# Reading a minibinder interface, substitution by substitution

The target was a carrier domain-containing protein from unclassified Limnohabitans.

Target sequence: MELIKDNVRNQIASLLQEHMDIDPVLALQDTLFTELHKDFDSLSLLELQLLLEKEFEMEFDGLDRTAKMPTNVSEMADALIREHVLYLQRQAKKQIAKPDKSSESAAG

Starting binder: SSREEGIRNLERAIEEIRPKHPFLADKLEEKLEIIKEEGAPAAREYIEYLEWFAERNPSPILEEVLSALRLIQ

Backbone model:
């Protein structure tokens, strides 16, 4: 389940287009989120994060208090990839503690 | 009770969010149902995440959500 940055960027742009009516070409140019949509606010960013959790079947944990909030598609992709690695590590720990379904651990 | 007041306040905030952010509203409702079933510990983890987020992205509506979650906690 290796995430490739360009694929993640394309998916983010697709979600921005579908849910926020944002031009994916402008999004993929790493235009600031606040410049892509006049009403893009902190709730829009939180909503995008939750959409990504659903799309990639993962959860952001937010434990890294030093991480900067992403301001464009590439920064959001970097954050997603980092959180996905951490998510898989947390799931691996749960699998070791409850060794009953190895196939589900591999899937996510 | 403060738990019941927090739940009512969160439901009100969710309805304020829904017109512009329907997916976020749906996810907040999912969290609220988990909190109703599992109780205060489920709210604590989400409060910590939202506090981290709100420090960087202040919003009056997000403050209402946090205030409601703290009453539930």
């Amino acid at each position: 389940m290796e995430l490739i940055k360009d694929n993640v960027r394309n998916q983010i742009a697709s979600l921005l287009q579908e849910h926020m009516d944002i031009d994916p070409v402008l999004a993929l140019q790493d235009t600031l989120f606040t410049e892509l949509h006049k009403d893009f606010d902190s709730l829009s960013l939180l909503e995008l994060q939750l959409l990504l959790e659903k799309e990639f079947e993962m959860e952001f944990d937010g434990l890294d208090r030093t991480a900067k909030m992403p301001t464009n598609v590439s920064e959001m992709a970097d954050a997603l990839i980092r959180e996905h690695v951490l998510y898989l590590q947390r799931q691996a720990k749960k699998q070791i503690a409850k060794p009953d379904k190895s196939s589900e651990s591999a899937a996510g | 009770s403060s738990r019941e007041e927090g739940i009512r306040n969160l439901e009100r905030a969710i309805e304020e969010i829904r017109p512009k952010h329907p997916f976020l509203a749906d996810k907040l409702e999912e969290k609220l149902e988990i909190i109703k079933e599992e109780g205060a510990p489920a709210a604590r983890e989400y409060i910590e995440y939202l506090e981290w987020f709100a420090e960087r992205n202040p919003s009056p509506i997000l403050e209402e959500v946090l205030s409601a979650l703290r009453l539930i906690q």

All structures and binding outcomes here are predictions, with no affinity measurements behind them.

## The helical face over the target's Leu43, Leu46 and Leu50

Trial 1 made F53T and L62W in the starting design, the first parent, and predicted binding was reduced. The binder's Phe53, on helix 3, had covered target Ser42, Leu45, Leu46 and Met69, whereas threonine reached only Leu46. Binder Arg56 also lost its hydrogen bond to the backbone of target Arg65. On helix 4, Trp62 made fuller contact than leucine, reaching target Leu43 and Leu46, but apparently did not compensate.

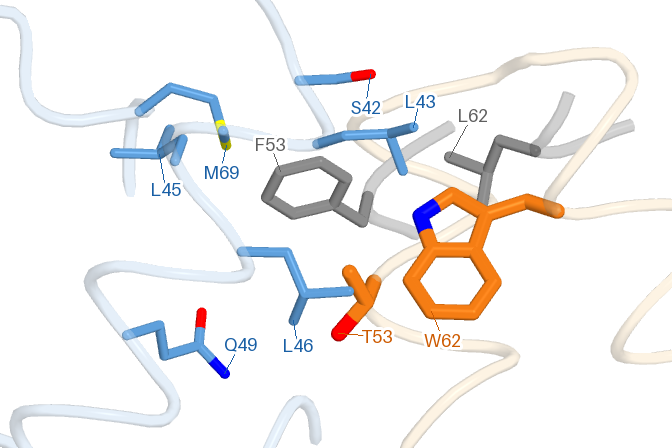
F53T and L62W near target Ser42, Leu43, Leu45, Leu46 and Met69, with old side chains gray, new ones orange and target residues blue. In every panel, a dashed line is a polar contact in that particular model; the text follows the consensus of the predictions, so the two can differ.

In trial 2, K20F with L24H underperformed badly in silico. The binder's Leu24, on helix 2, had nestled against target Leu43, Leu46 and Glu47, while Lys20 on helix 1 only grazed target Asp39 and Glu47. The variant could not be placed reliably. Polar histidine may have suited the leucine patch poorly, though neither substitution was tested alone.

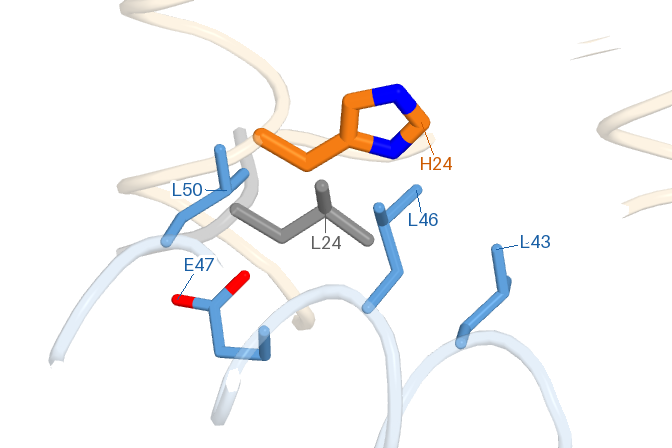
L24H beside target Leu43, Leu46, Glu47 and Leu50.

Trial 3 combined L24K and K27R, and predicted binding was greatly reduced. Again, no dependable bound structure emerged. The binder's Lys27, also on helix 2, had rested against target Leu50. Since arginine preserved its charge, the likelier problem was the new charge at position 24, among the target's leucines.

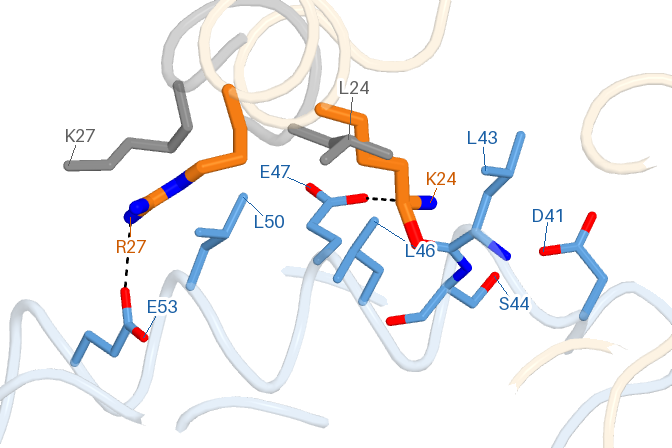
L24K and K27R with target Leu43, Leu46, Glu47 and Leu50.

E45Y and F53M, in trial 4, underperformed the parent in silico. Binder position 45, on helix 3, made no lasting contact either way. Met53 kept target Leu45, Leu46 and Met69 but lost Ser42, while binder Trp52 gained target Ala67. A flexible chain may have filled this site less well than a ring.

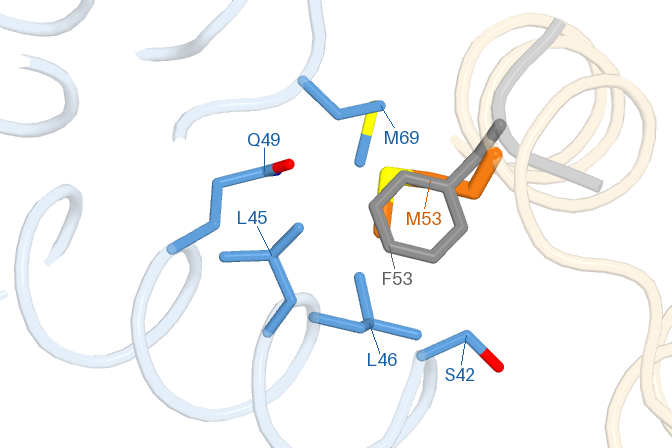
F53M among target Ser42, Leu45, Leu46 and Met69.

## Around the target's Glu47 and its neighbours

Trial 5 introduced P22E and I61R, and predicted binding was improved. The binder's Pro22, at the start of helix 2, had only brushed target Glu47. Glu22 hydrogen-bonded to it through the backbone, where proline has no amide hydrogen to donate. On helix 4, Arg61 lay against target Leu43 as isoleucine had, and binder Pro58 gained a backbone hydrogen bond to target Ser42. This trial could not separate the substitutions, and both entered the new parent.

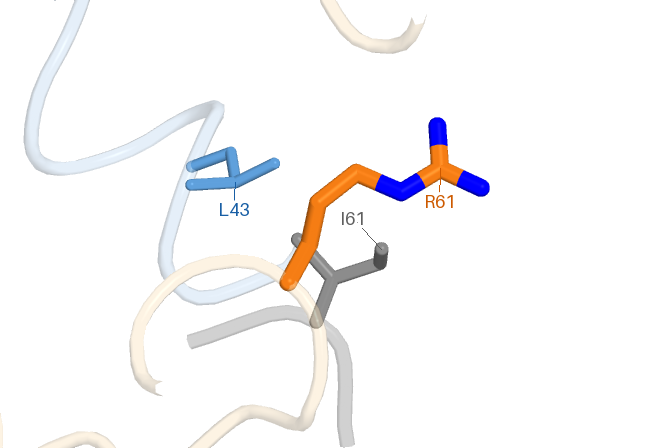
I61R next to target Leu43.

With K27R and E30Q in trial 6, predicted binding was reduced. The binder's Arg27 met target Leu50 just as lysine had, and position 30, further along helix 2, had no stable partner before or after. The contacts did not explain the decline.

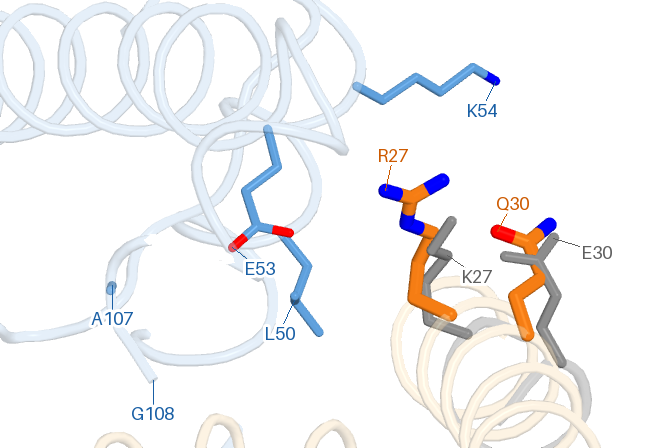
K27R and E30Q near target Leu50, Glu53 and Lys54.

Trial 7 paired L24Y with Y46R and underperformed in silico by a wide margin. The binder's Tyr24 kept leucine's contacts and added target Leu50, while position 46 on helix 3 still made no lasting contact. Binder Trp52 gained target Leu63, but binder Pro58 lost its bond to target Ser42. The bulky ring may have shifted the fit, showing that extra contacts need not help.

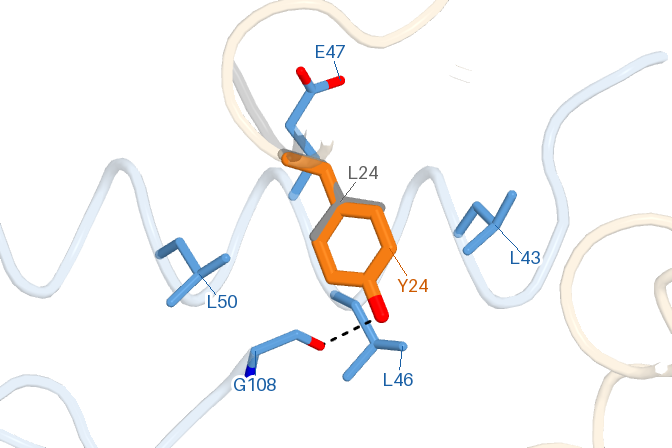
L24Y against target Leu43, Leu46, Glu47 and Leu50.

## The loops facing the target's Asp41 to Ser44

H21N stood alone in trial 8, and predicted binding was sharply reduced. The binder's loop residue His21 had touched target Leu43, Ser44 and Glu47, hydrogen-bonding to Glu47. With asparagine, the bound arrangement became uncertain. Asparagine can form hydrogen bonds too, so the missing feature was plausibly the ring's broad surface.

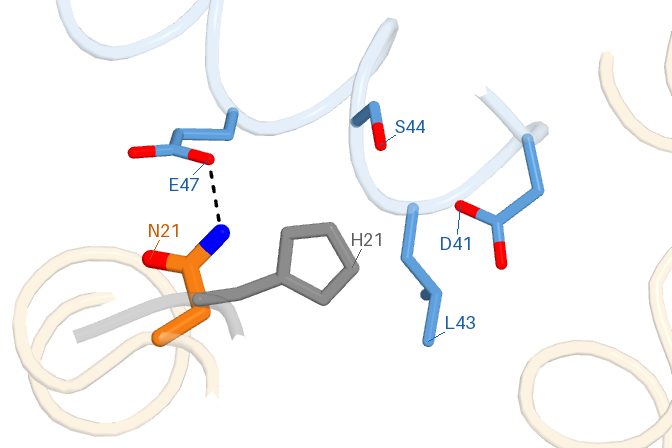
H21N with target Asp41, Leu43, Ser44 and Glu47.

Trial 9 brought together H21Y, N57L and P58F, and outperformed the parent in silico. The binder's Tyr21 kept histidine's neighbours but hydrogen-bonded to target Ser44 instead of Glu47. In the loop after helix 3, Leu57 retained the backbone bond to target Ser42 and also reached Asp41 and Met69. Phe58 lost proline's bond to target Ser42 and only skimmed the surface.

Elsewhere, binder Ser59 gained a hydrogen bond to target Asp41, and binder Trp52 reached target Lys68. Binder Leu24 traded side-chain contact with target Glu47 for Leu50, and binder Phe53 left target Ser42. The ring at 21 and the wider reach at 57 were plausible contributors, but neither was isolated. All three substitutions were carried forward.

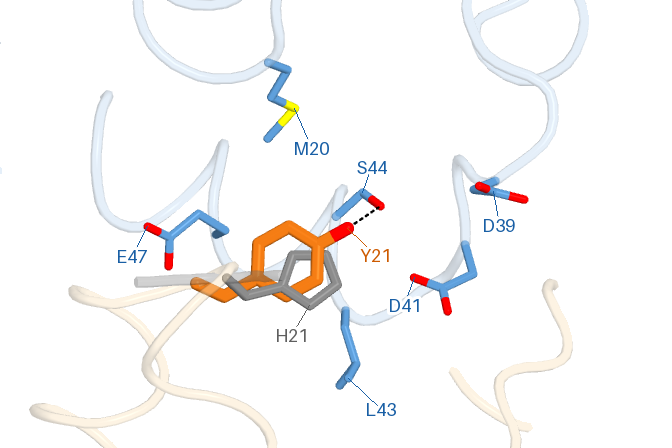
H21Y beside target Asp41, Leu43, Ser44 and Glu47.

In trial 10, S59T greatly reduced predicted binding. Threonine in this binder loop kept serine's hydrogen bond to target Asp41 and also touched Leu43. Binder Tyr21 gained a bond to target Asp41, while binder Ile17 lost contact with target Leu43. The extra methyl group may have crowded a tight junction.

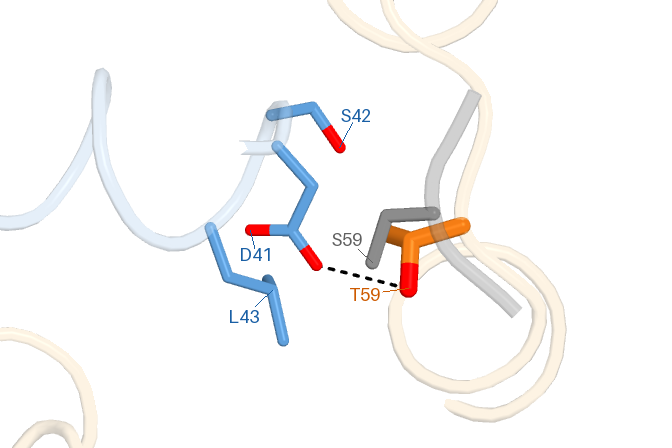
S59T alongside target Asp41, Ser42 and Leu43.

## The leucine patch and its rim

Trial 11 tested L24E, which strongly underperformed in silico. The binder's Glu24 still met target Leu43, Leu46 and Leu50 and kept the backbone bond to Glu47. With the partners unchanged, the probable cost was burying a carboxylate among leucines and near another negative charge. Histidine, lysine and tyrosine had likewise departed from a compact, nonpolar side chain here.

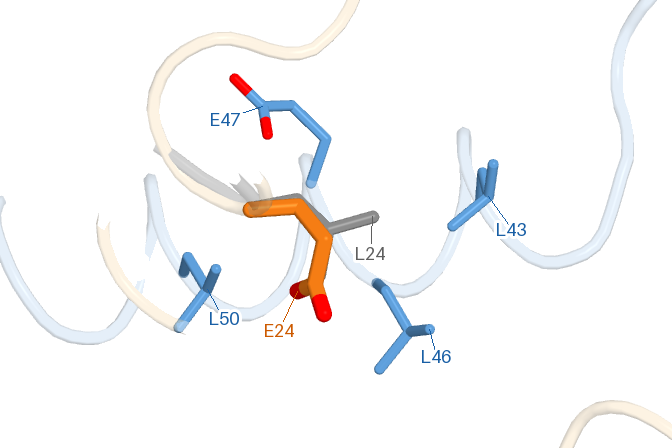
L24E among target Leu43, Leu46, Glu47 and Leu50.

After E22K and L50I in trial 12, predicted binding was reduced. The binder's Lys22 preserved the backbone bond to target Glu47, and Ile50 on helix 3 still touched target Leu46. Isoleucine is less favorable in helices than leucine, but the contacts did not identify a cause.

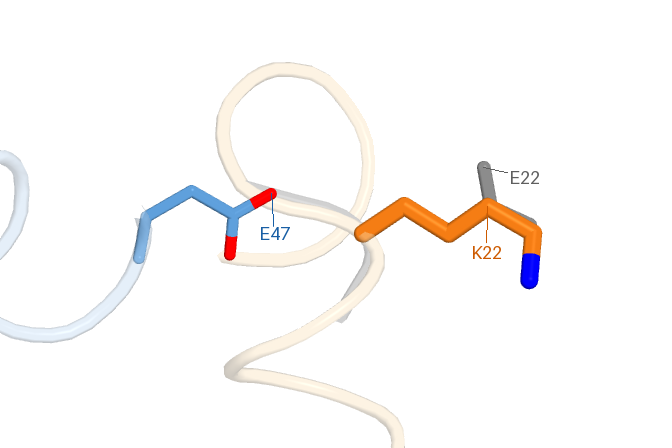
E22K next to target Glu47.

## The loops flanking the target's Leu43

Trial 13 made Y21I, F58S and R61Y, and the variant fell far below the parent in silico. The binder's Ile21 lost tyrosine's contact and hydrogen bond with target Ser44. Ser58 remained peripheral, and Tyr61 still met target Leu43. Binder Glu22 and Phe23 both lost their backbone bonds to target Glu47. Together with H21N, this suggested that a ring at 21 helped seat helix 2, although the other substitutions could have contributed.

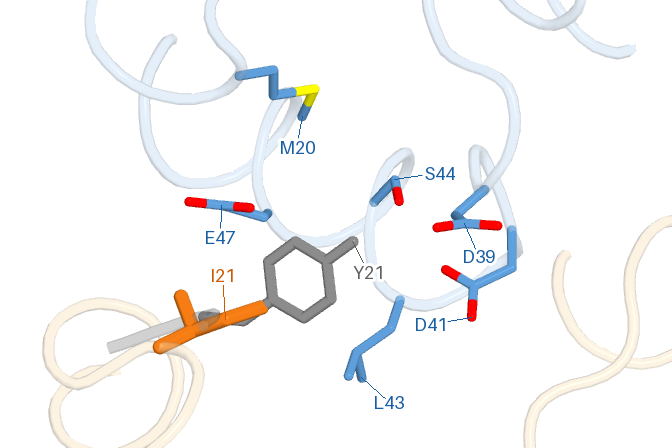
Y21I near target Leu43, Ser44 and Glu47.

With S59R in trial 14, predicted binding was steeply reduced. The binder's Ser59 had sat against target Asp41 and hydrogen-bonded to it, but the arginine variant gave no trustworthy complex. Although arginine can pair with aspartate, there was probably too little room, consistent with the threonine result.

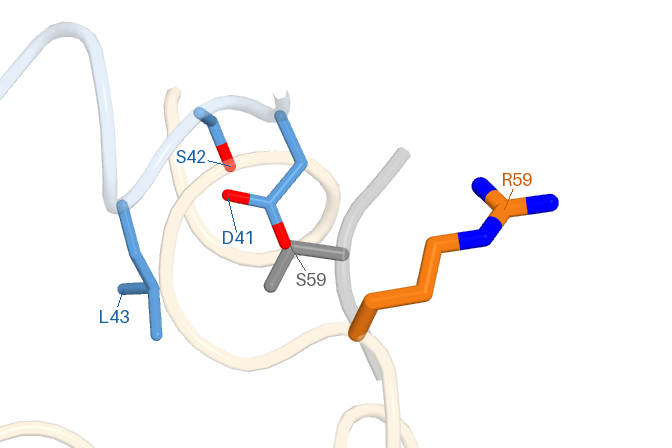
S59R laid onto the parent's pose, with target Asp41, Ser42 and Leu43.

Trial 15, combining K20E, E30L and S59T, underperformed heavily in silico. The binder's Glu20 lost lysine's faint contact with target Asp39, and position 30 still had no stable partner. Thr59 touched target Asp41 and Leu43 without serine's hydrogen bond, and binder Leu50 lost target Leu46. Given its effect alone, S59T could have accounted for much of the drop.

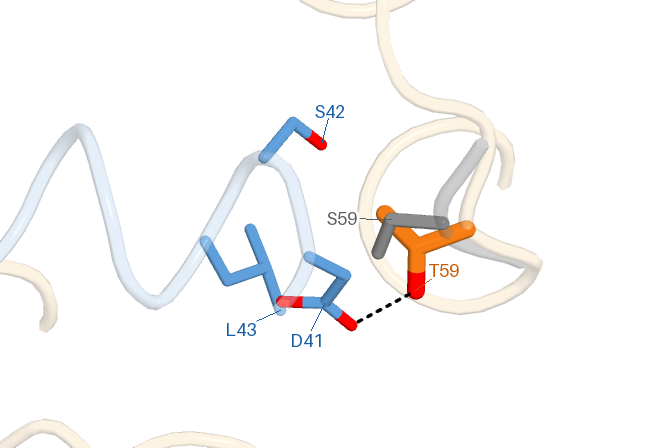
S59T with target Asp41, Ser42 and Leu43.

## Helix 2 along the target's Glu47 and Leu50

In trial 16, K27Y left predicted binding much reduced. The binder's Tyr27 touched target Leu50 as lysine had, and binder Arg56 gained a hydrogen bond to the backbone of target Arg65. These contacts offered no explanation, though lysine's slender shape or its charge may have mattered.

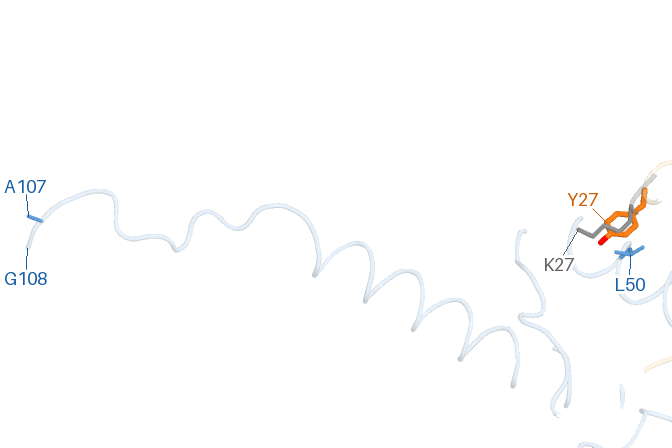
K27Y near target Leu50, Ala107 and Gly108.

Trial 17 made E22P, which outperformed the parent in silico and was kept. Restoring the binder's original proline removed the backbone bond to target Glu47, leaving only a glancing contact. Proline often suits the first turn of a helix, and its rigidity may have outweighed that bond. The result also suggested that I61R had driven the gain in trial 5.

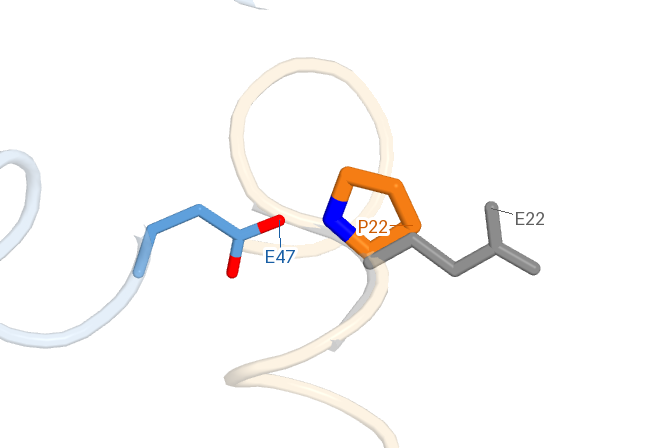
E22P beside target Glu47.

## The whole interface

The best design came from trial 17. It carried H21Y, N57L, P58F and I61R, had a confidently modelled interface, and far outperformed the start in silico.

Final binder: SSREEGIRNLERAIEEIRPKYPFLADKLEEKLEIIKEEGAPAAREYIEYLEWFAERLFSPRLEEVLSALRLIQ

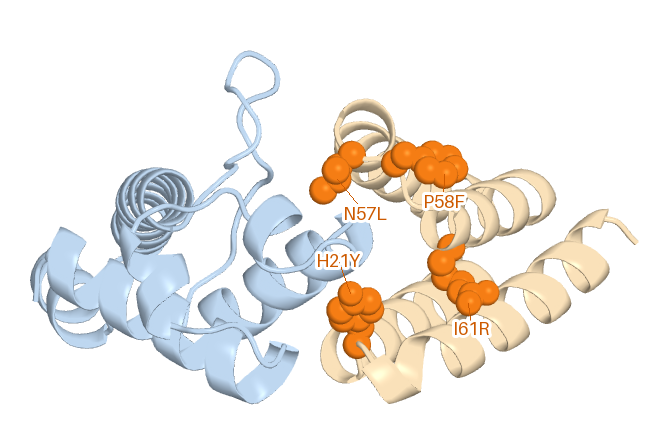
The final complex, with the target pale blue, the binder pale orange and side chains that differ from the start as orange spheres.

The predictions favored nonpolar cover for the target's Leu43, Leu45, Leu46, Leu50, Leu63 and Met69. The binder supplied it largely through Phe23, Leu24, Leu50, Trp52, Phe53 and Leu57, with Ile17, Arg61 and Leu62 gathered around target Leu43. Hydrogen bonds framed this patch: the binder's backbone at 23 and 24 to target Glu47, its Tyr21 to target Ser44, its Tyr49 to target Gln49, its backbone at 57 to target Ser42, and its Ser59 to target Asp41.

The clearest predicted preferences in the binder were an aromatic ring able to hydrogen-bond at 21, proline over glutamate at 22, leucine at 24, lysine over tyrosine at 27, and a small serine at 59. Support for Phe53, Leu57 and Arg61 came only from combined substitutions. The predictions argued against removing the ring at 21, placing charge or probably extra bulk at 24, and enlarging 59 by even a methyl group.